# Binder edits against a halobacterial CTP/GMP synthase operon protein

The target is a CTP/GMP synthase operon protein from Halobacteria, or possibly one domain of it.

Target sequence: MQVIVAGADESEIADPIDAEGHDVTAIDVADGTSLADAGIENTDVYLLTEMAQATSIAVAKDHNPDVRVVVYAEGSLPEFATRQADLVIDPALLDPEAVAEELA

Starting minibinder sequence: SRRERLRERLYEVLLQNPGKGGAFITLRRVYRKNGVTAEEFREDLLQVLRRLYREDGVSVRELKRGAERAANSSSVDRRDVMEAIRELEREAQ

The two are predicted to dock like this:
């Protein structure tokens, strides 16, 4: 699968996603330009690692309405973003490897 | 115990993701990886669904929606998620 990992990725979830055999593109700041450059239109999973970038979920869905959205970050999502995400996981609950296995 | 910890994770993840099939799929895989049988998962799931419904006010409709989304995936056996939902529905009527 094609996966974009956005944000600082402090839990290093990109590593186990790559180990599962997926094509991972990491970006720091997710906006319309960076998402387009990372190939969001052809991406299976958009994985957000920072709650502060929650508005990028809507941008990702605008470019690719079928993209699956996973949030792997501490804190709370605003209500509008929570409805757009397919899975929201606090890193304290599940480790990166468990989440990476679920993407398949 | 390990099973009690898994059950608490099941509760917390489902509370965080009401109506989302990905939560059911992830937690079934975590249970399997920890050597817990499908029957034991279904027992724990019913316990957790009751708690979500009775204590946290999560509607049966929303819990069912999440379970159905998971059951439509090739990643989880329909029986693993739907039997507990049907029992909760009976109790809520």
């Amino acid at each position: 699968m094609q996966v974009i990992v956005a944000g600082a990725d402090e839990s290093e979830i990109a590593d186990p996603i790559d180990a599962e055999g997926h094509d991972v593109t990491a970006i720091d700041v997710a906006d319309g330009t960076s998402l387009a450059d990372a190939g969001i239109e052809n991406t299976d999973v958009y994985l957000l690692t920072e709650m502060a970038q929650a508005t990028s979920i809507a941008v990702a869905k605008d470019h690719n309405p079928d993209v699956r959205v996973v949030v792997y970050a501490e804190g709370s999502l605003p209500e509008f973003a929570t409805r757009q995400a397919d899975l929201v996981i606090d890193p304290a609950l599940l480790d990166p490897e468990a989440v990476a296995e679920e993407l398949a | 115990s390990r099973r009690e910890r898994l059950r608490e994770r099941l509760y917390e993840v489902l509370l965080q993701n009401p109506g989302k099939g990905g939560a059911f799929i992830t937690l079934r895989r975590v249970y399997r990886k920890n050597g817990v049988t499908a029957e034991e998962f279904r027992e724990d799931l019913l316990q957790v669904l009751r708690r979500l419904y009775r204590e946290d006010g999560v509607s049966v409709r929303e819990l069912k929606r999440g379970a159905e989304r998971a059951a439509n995936s090739s990643s989880v056996d329909r029986r693993d998620v739907m039997e507990a939902i049907r029992e909760l529905e009976r109790e809520a009527q």

All structures and outcomes here are computed predictions, and none comes from an experiment.

## The two contact helices and the loop between them

How does G22F + A23N + T26R, in the binder's helix 2, compare with the starting design?

Result: The candidate ranks far worse, leaving the start as the current lead. Binder T26 rests against target E102, while binder G22 and A23 only graze the surface near target L87. The candidate cannot be placed reliably on the target. Three larger side chains may crowd this face, but their effects cannot be separated.

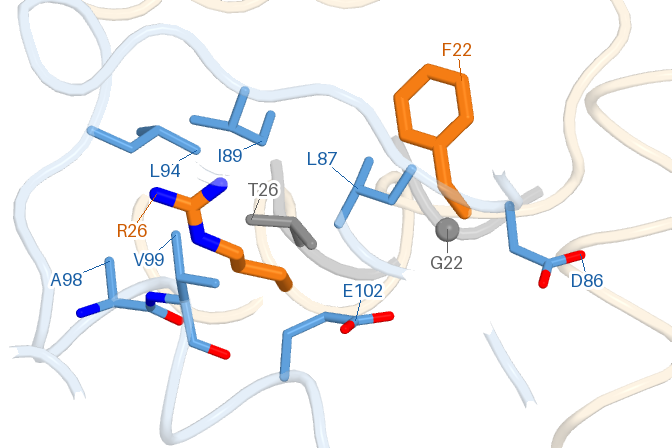
T26R and G22F are overlaid on the earlier pose near target L87, V99 and E102, with old side chains gray, new ones orange and target residues blue. Only one of the repeated predictions is pictured each time, with dashes for its possible hydrogen bonds; the text counts only contacts that most of the models share.

What does K33I, farther along helix 2, do?

Result: Predicted affinity falls. Binder K33 lies against target E101 and forms a salt bridge with it. Isoleucine has no charge to offer, which probably explains why no dependable complex emerges.

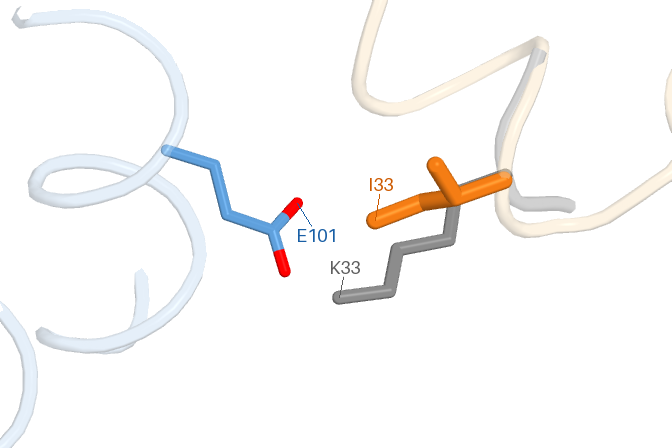
K33I is shown beside target E101.

How does V13Q + T26S + L52F, spread over three helices, fare?

Result: It underperforms badly in silico. Binder V13 nestles against target I89, L93 and L94, a nonpolar patch likely to suit glutamine poorly. Serine trims the side chain that meets target E102, while binder L52 has no consistent target contact. The candidate's placement is uncertain, and no single edit can be blamed.

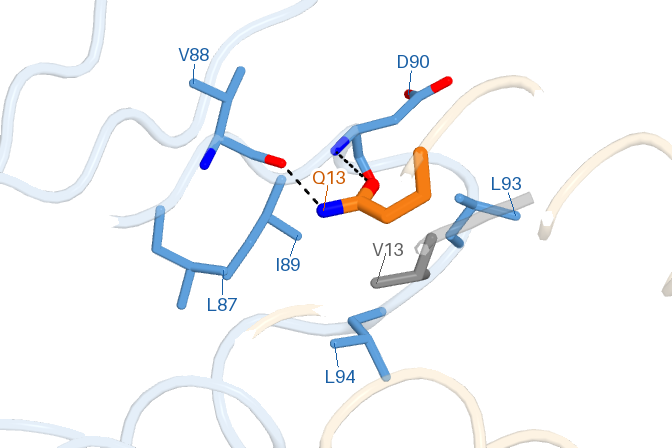
V13Q is shown with target residues including I89, L93 and L94.

Where does V13F, in helix 1, rank?

Result: It ranks worse than the current lead. Phenylalanine is nonpolar like valine, yet no clear binding mode is predicted. The space beside target I89, L93 and L94 may be too tight for a ring.

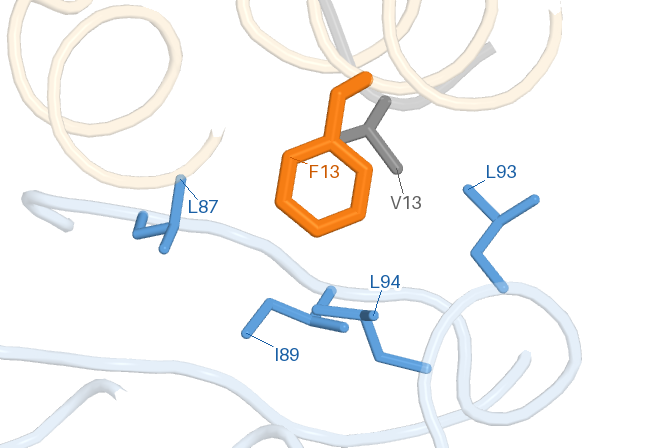
V13F appears with target L87, I89, L93 and L94.

What follows from R9P + K20L + K33E?

Result: Predicted affinity falls steeply. In the current lead, binder K20 reaches from the loop to hydrogen-bond with the backbone of target T82 and A85 and lean on D86. A leucine side chain cannot make those bonds. Binder E33 would face the like charge of target E101, and proline may distort helix 1, where R9 brushes target L93. Any of these could explain why the modelled complex becomes unreliable.

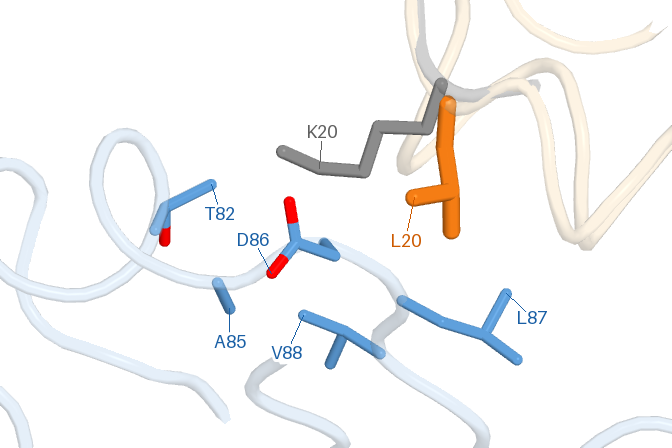
K20L is overlaid on the earlier pose near target T82, A85 and D86.

How does T26R perform alone?

Result: It ranks far worse. Replacing the compact threonine beside target E102 leaves no trustworthy placement. Arginine might seem a natural partner for glutamate, but nonpolar target residues such as L94 and V99 are nearby and may not accommodate a long, charged chain. This edit could suffice to explain the first candidate's outcome, though that does not clear G22F or A23N.

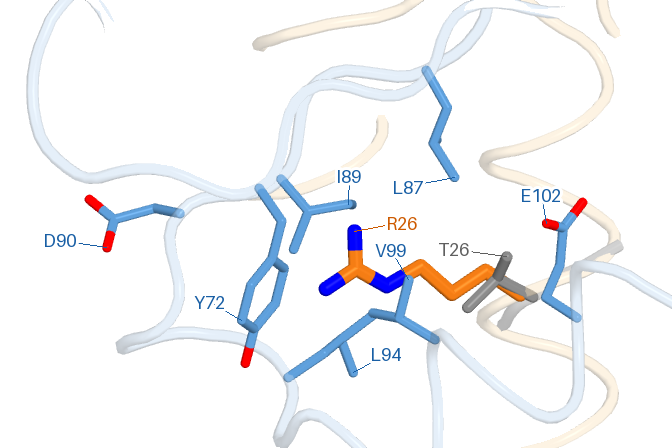
T26R is overlaid on the earlier pose among target L87, I89, L94, V99 and E102.

## The surface around target V88 and L94

What is the effect of R9I + Q16I + R29V, across helices 1 and 2?

Result: The candidate outperforms the start in silico and becomes the current lead, with all three edits carried forward. Binder I9 settles against target L94, whereas R9 only skimmed L93. Binder I16 keeps glutamine's contact with target V88 but not with I89. Binder V29 gives up a hydrogen bond to the backbone of target E101 and contact with E102, and binder V13 loses target L93 and L94. Nonpolar pairing at positions 9 and 16 plausibly outweighs these losses, though this candidate isolates neither edit.

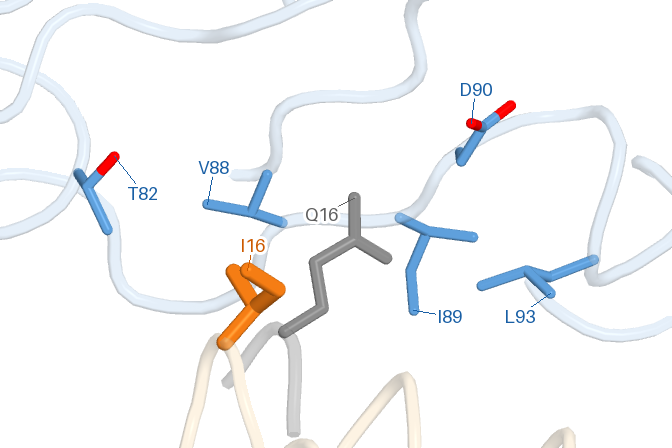
Q16I is shown with target residues including V88, I89 and L93.

How does V30S, in helix 2, compare?

Result: Predicted affinity rises, and S30 joins the current lead. Binder V30 pressed against target L94, while serine only brushes L94 and A98. Elsewhere, binder I9 gains target L93, and binder T26 gains target L94 and A98. The smaller residue may let its neighbors sit closer.

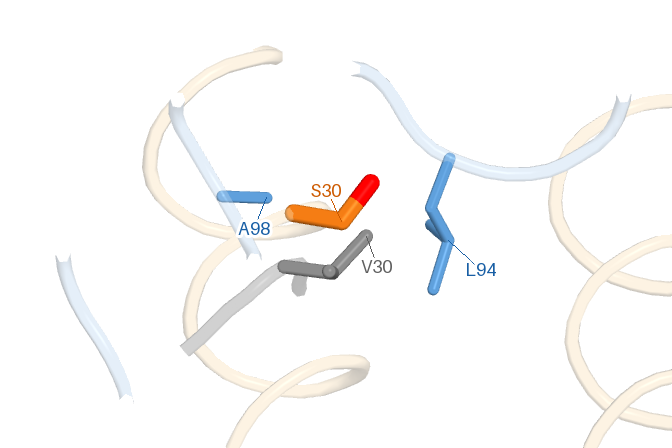
V30S appears beside target L94 and A98.

What happens with I16Q, which restores a starting residue in helix 1?

Result: This candidate ranks far worse. Binder I16 lies against target V88, and with glutamine the binder has no reliable placement. This single edit shows that isoleucine matters in the current lead, probably because it matches valine's nonpolar surface better than an amide does.

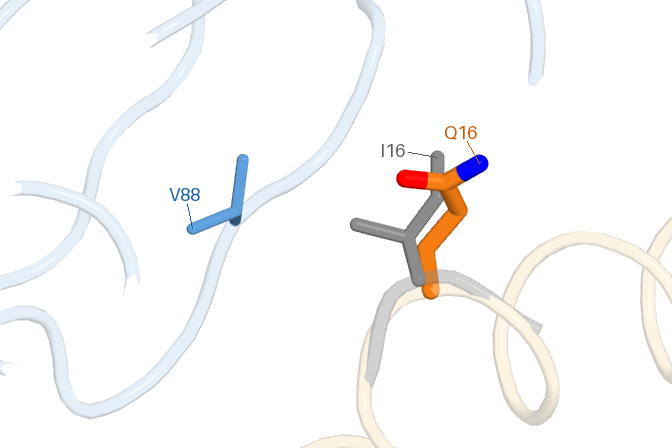
I16Q is shown beside target V88.

Where does the pair I16Q + S30V rank?

Result: It ranks worse than the current lead. Binder Q16 makes only glancing contact with target V88, I89, D90 and L93. Binder V30 again rests on target L94, and the contacts that I9 and T26 gained with serine disappear. The drop is smaller than for I16Q alone, suggesting that the edits' effects do not simply add.

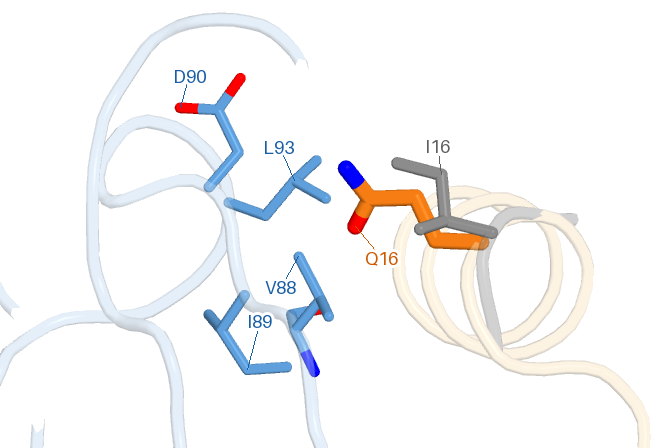
I16Q appears with target V88, I89, D90 and L93.

What does V13L do in helix 1?

Result: Predicted affinity falls sharply. In the current lead, binder V13 again contacts target I89, L93 and L94. Leucine adds just one carbon and moves the branch point, yet yields no convincing complex. Together with V13F, this suggests that the site selects for size and shape as well as nonpolar character.

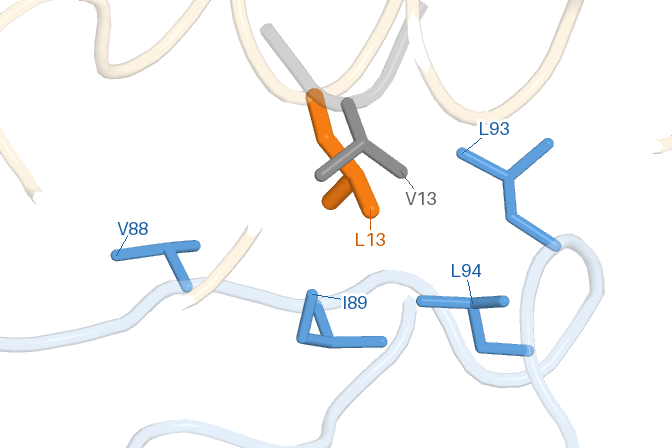
V13L is overlaid on the earlier pose near target I89, L93 and L94.

How does I16F, one helical turn along, fare?

Result: It underperforms in silico by a wide margin. Isoleucine's contact with target V88 gives way to an uncertain arrangement. A broad, rigid ring may not fit where the branched side chain does.

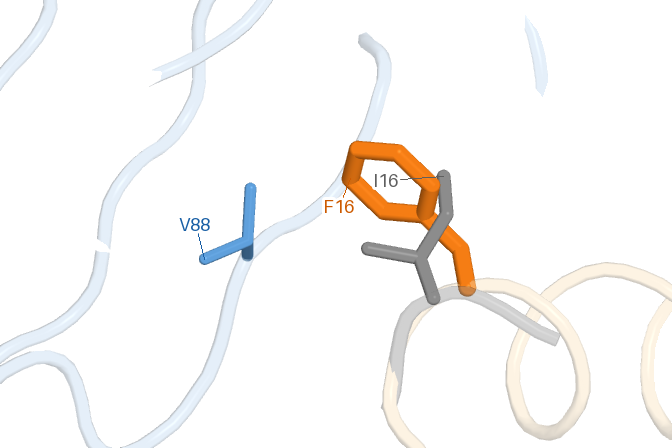
I16F is shown next to target V88.

## The target's V88 strand and E101–E102 helix

What comes of I16Q + T26I, one edit in each contact helix?

Result: The candidate ranks worse. Binder I26 keeps threonine's contacts with target L94, A98, V99 and E102 and adds I89, but binder Q16 only grazes target V88. Binder L27, V29 and K33 lose their contacts with target L94, A98 and E97, respectively. Because I16Q alone costs more, T26I may partly compensate for it.

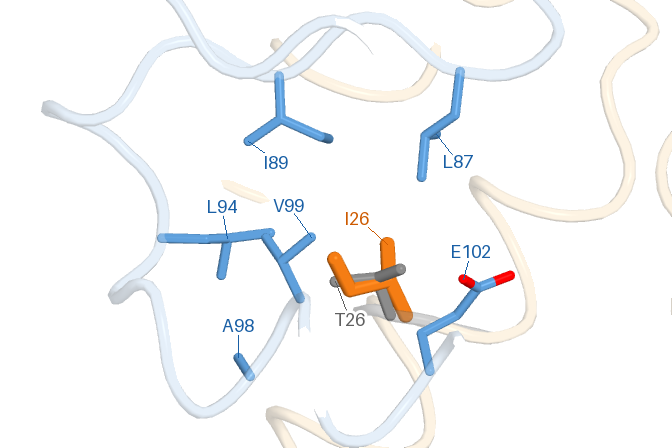
T26I is shown among target I89, L94, A98, V99 and E102.

How does E12R + N17G + R32A compare with the current lead?

Result: Predicted affinity falls a long way. In the current lead, binder E12 leans on target L93, loop residue N17 hydrogen-bonds to the backbone of target V88, and binder R32 forms a salt bridge with target E101. The edits reverse the first residue's charge and remove the other two's bonding groups. No credible complex remains, and each edit's share is unknown.

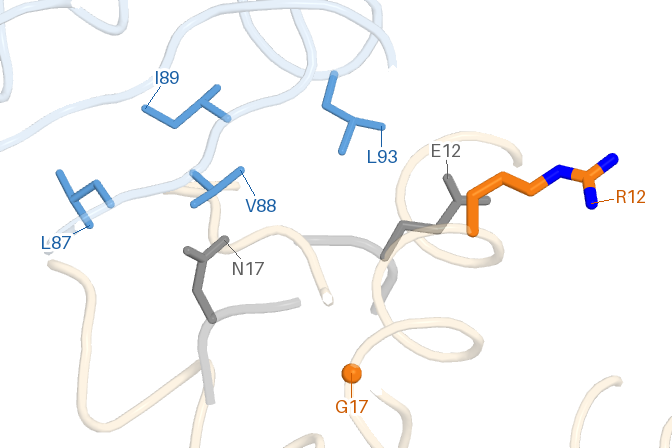
E12R and N17G appear with target L87, V88, I89 and L93.

Where does I16M + R32Y rank?

Result: It ranks far worse. Neither new side chain holds a consistent contact, so the packing against target V88 and this salt bridge to target E101 both go. Binder K33 also loses target E97. Flexible methionine may be a poor substitute for isoleucine, and tyrosine lacks arginine's charge, but neither edit is tested alone.

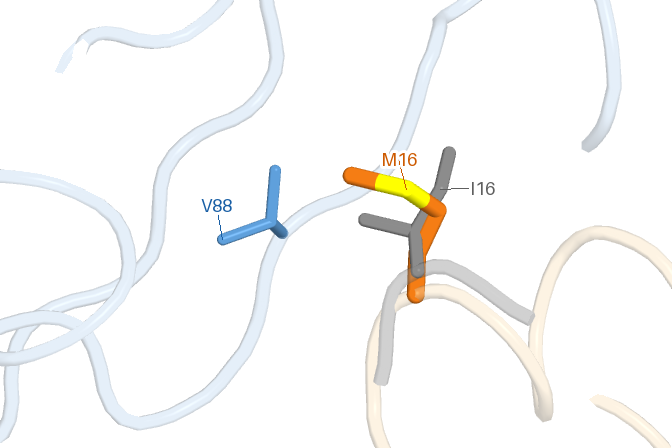
I16M is shown beside target V88.

What is the effect of T26I + V29R, both in helix 2?

Result: The candidate outperforms the current lead in silico and replaces it. Binder I26 meets target L94, A98, V99 and E102, as threonine did, and may better suit this largely nonpolar patch. Binder R29 trades valine's packing against target A98 and E101 for a hydrogen bond to the E101 backbone. Meanwhile, binder I25 loses target E102, binder L27 loses target L94, and binder R32 loses its salt bridge. The net gain cannot be assigned to either edit.

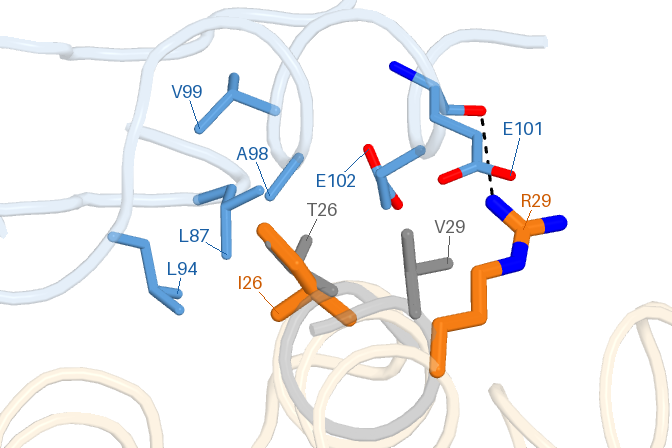
T26I and V29R appear with target L94, A98, V99, E101 and E102.

How does I26K fare?

Result: Predicted affinity falls steeply, so I26 stays. With lysine, the binder has no dependable position on the target. As with arginine, burying a charge near target L94, A98 and V99 probably costs more than pairing with E102 could repay.

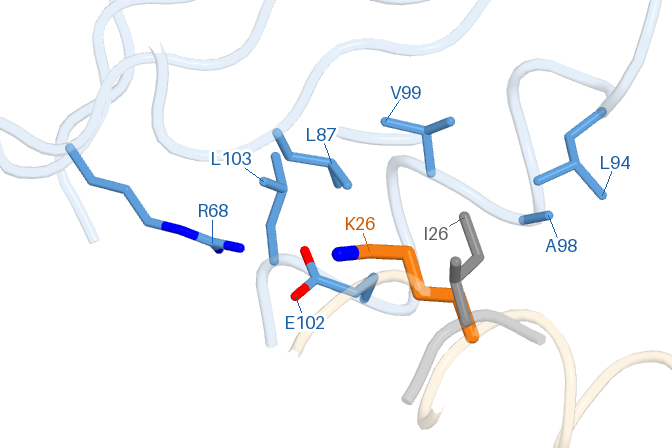
I26K is overlaid on the earlier pose near target L94, A98, V99 and E102.

## The whole interface

The best design overall comes from the T26I + V29R candidate. It ranks far better than the start, and its interface is predicted with confidence. With position 29 back to arginine, its net edits are R9I + Q16I + T26I + V30S.

Final sequence: SRRERLREILYEVLLINPGKGGAFIILRRSYRKNGVTAEEFREDLLQVLRRLYREDGVSVRELKRGAERAANSSSVDRRDVMEAIRELEREAQ

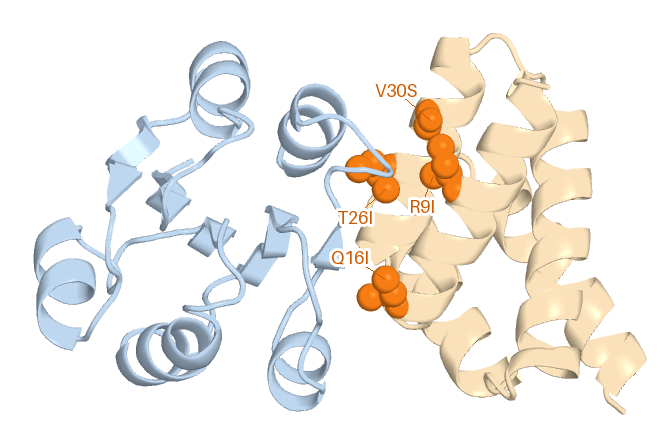
The final complex shows the target in pale blue and the binder in pale orange, with orange spheres for side chains that differ from the start.

The predictions favor compact, branched, nonpolar side chains at the center of this interface. Binder I9 covers target L93 and L94, V13 meets target I89, I16 meets target V88, and I26 sits against target L94, A98, V99 and E102. At binder position 30, serine is preferred to valine when I16 is present.

Around that center, the predictions favor polar side chains that mostly reach the target's backbone. Binder R5 hydrogen-bonds to target A92, N17 to target V88, K20 to target T82 and A85, and R29 to target E101. Binder K33 supplies a positive charge for target E101 and is the only one of these tested by a single edit.

The predictions disfavor arginine or lysine at binder position 26, leucine or phenylalanine at 13, glutamine or phenylalanine at 16, and loss of the positive charge at 33. Removing the loop's hydrogen-bonding side chains or putting proline in helix 1 also looks risky, although that evidence comes only from combined edits.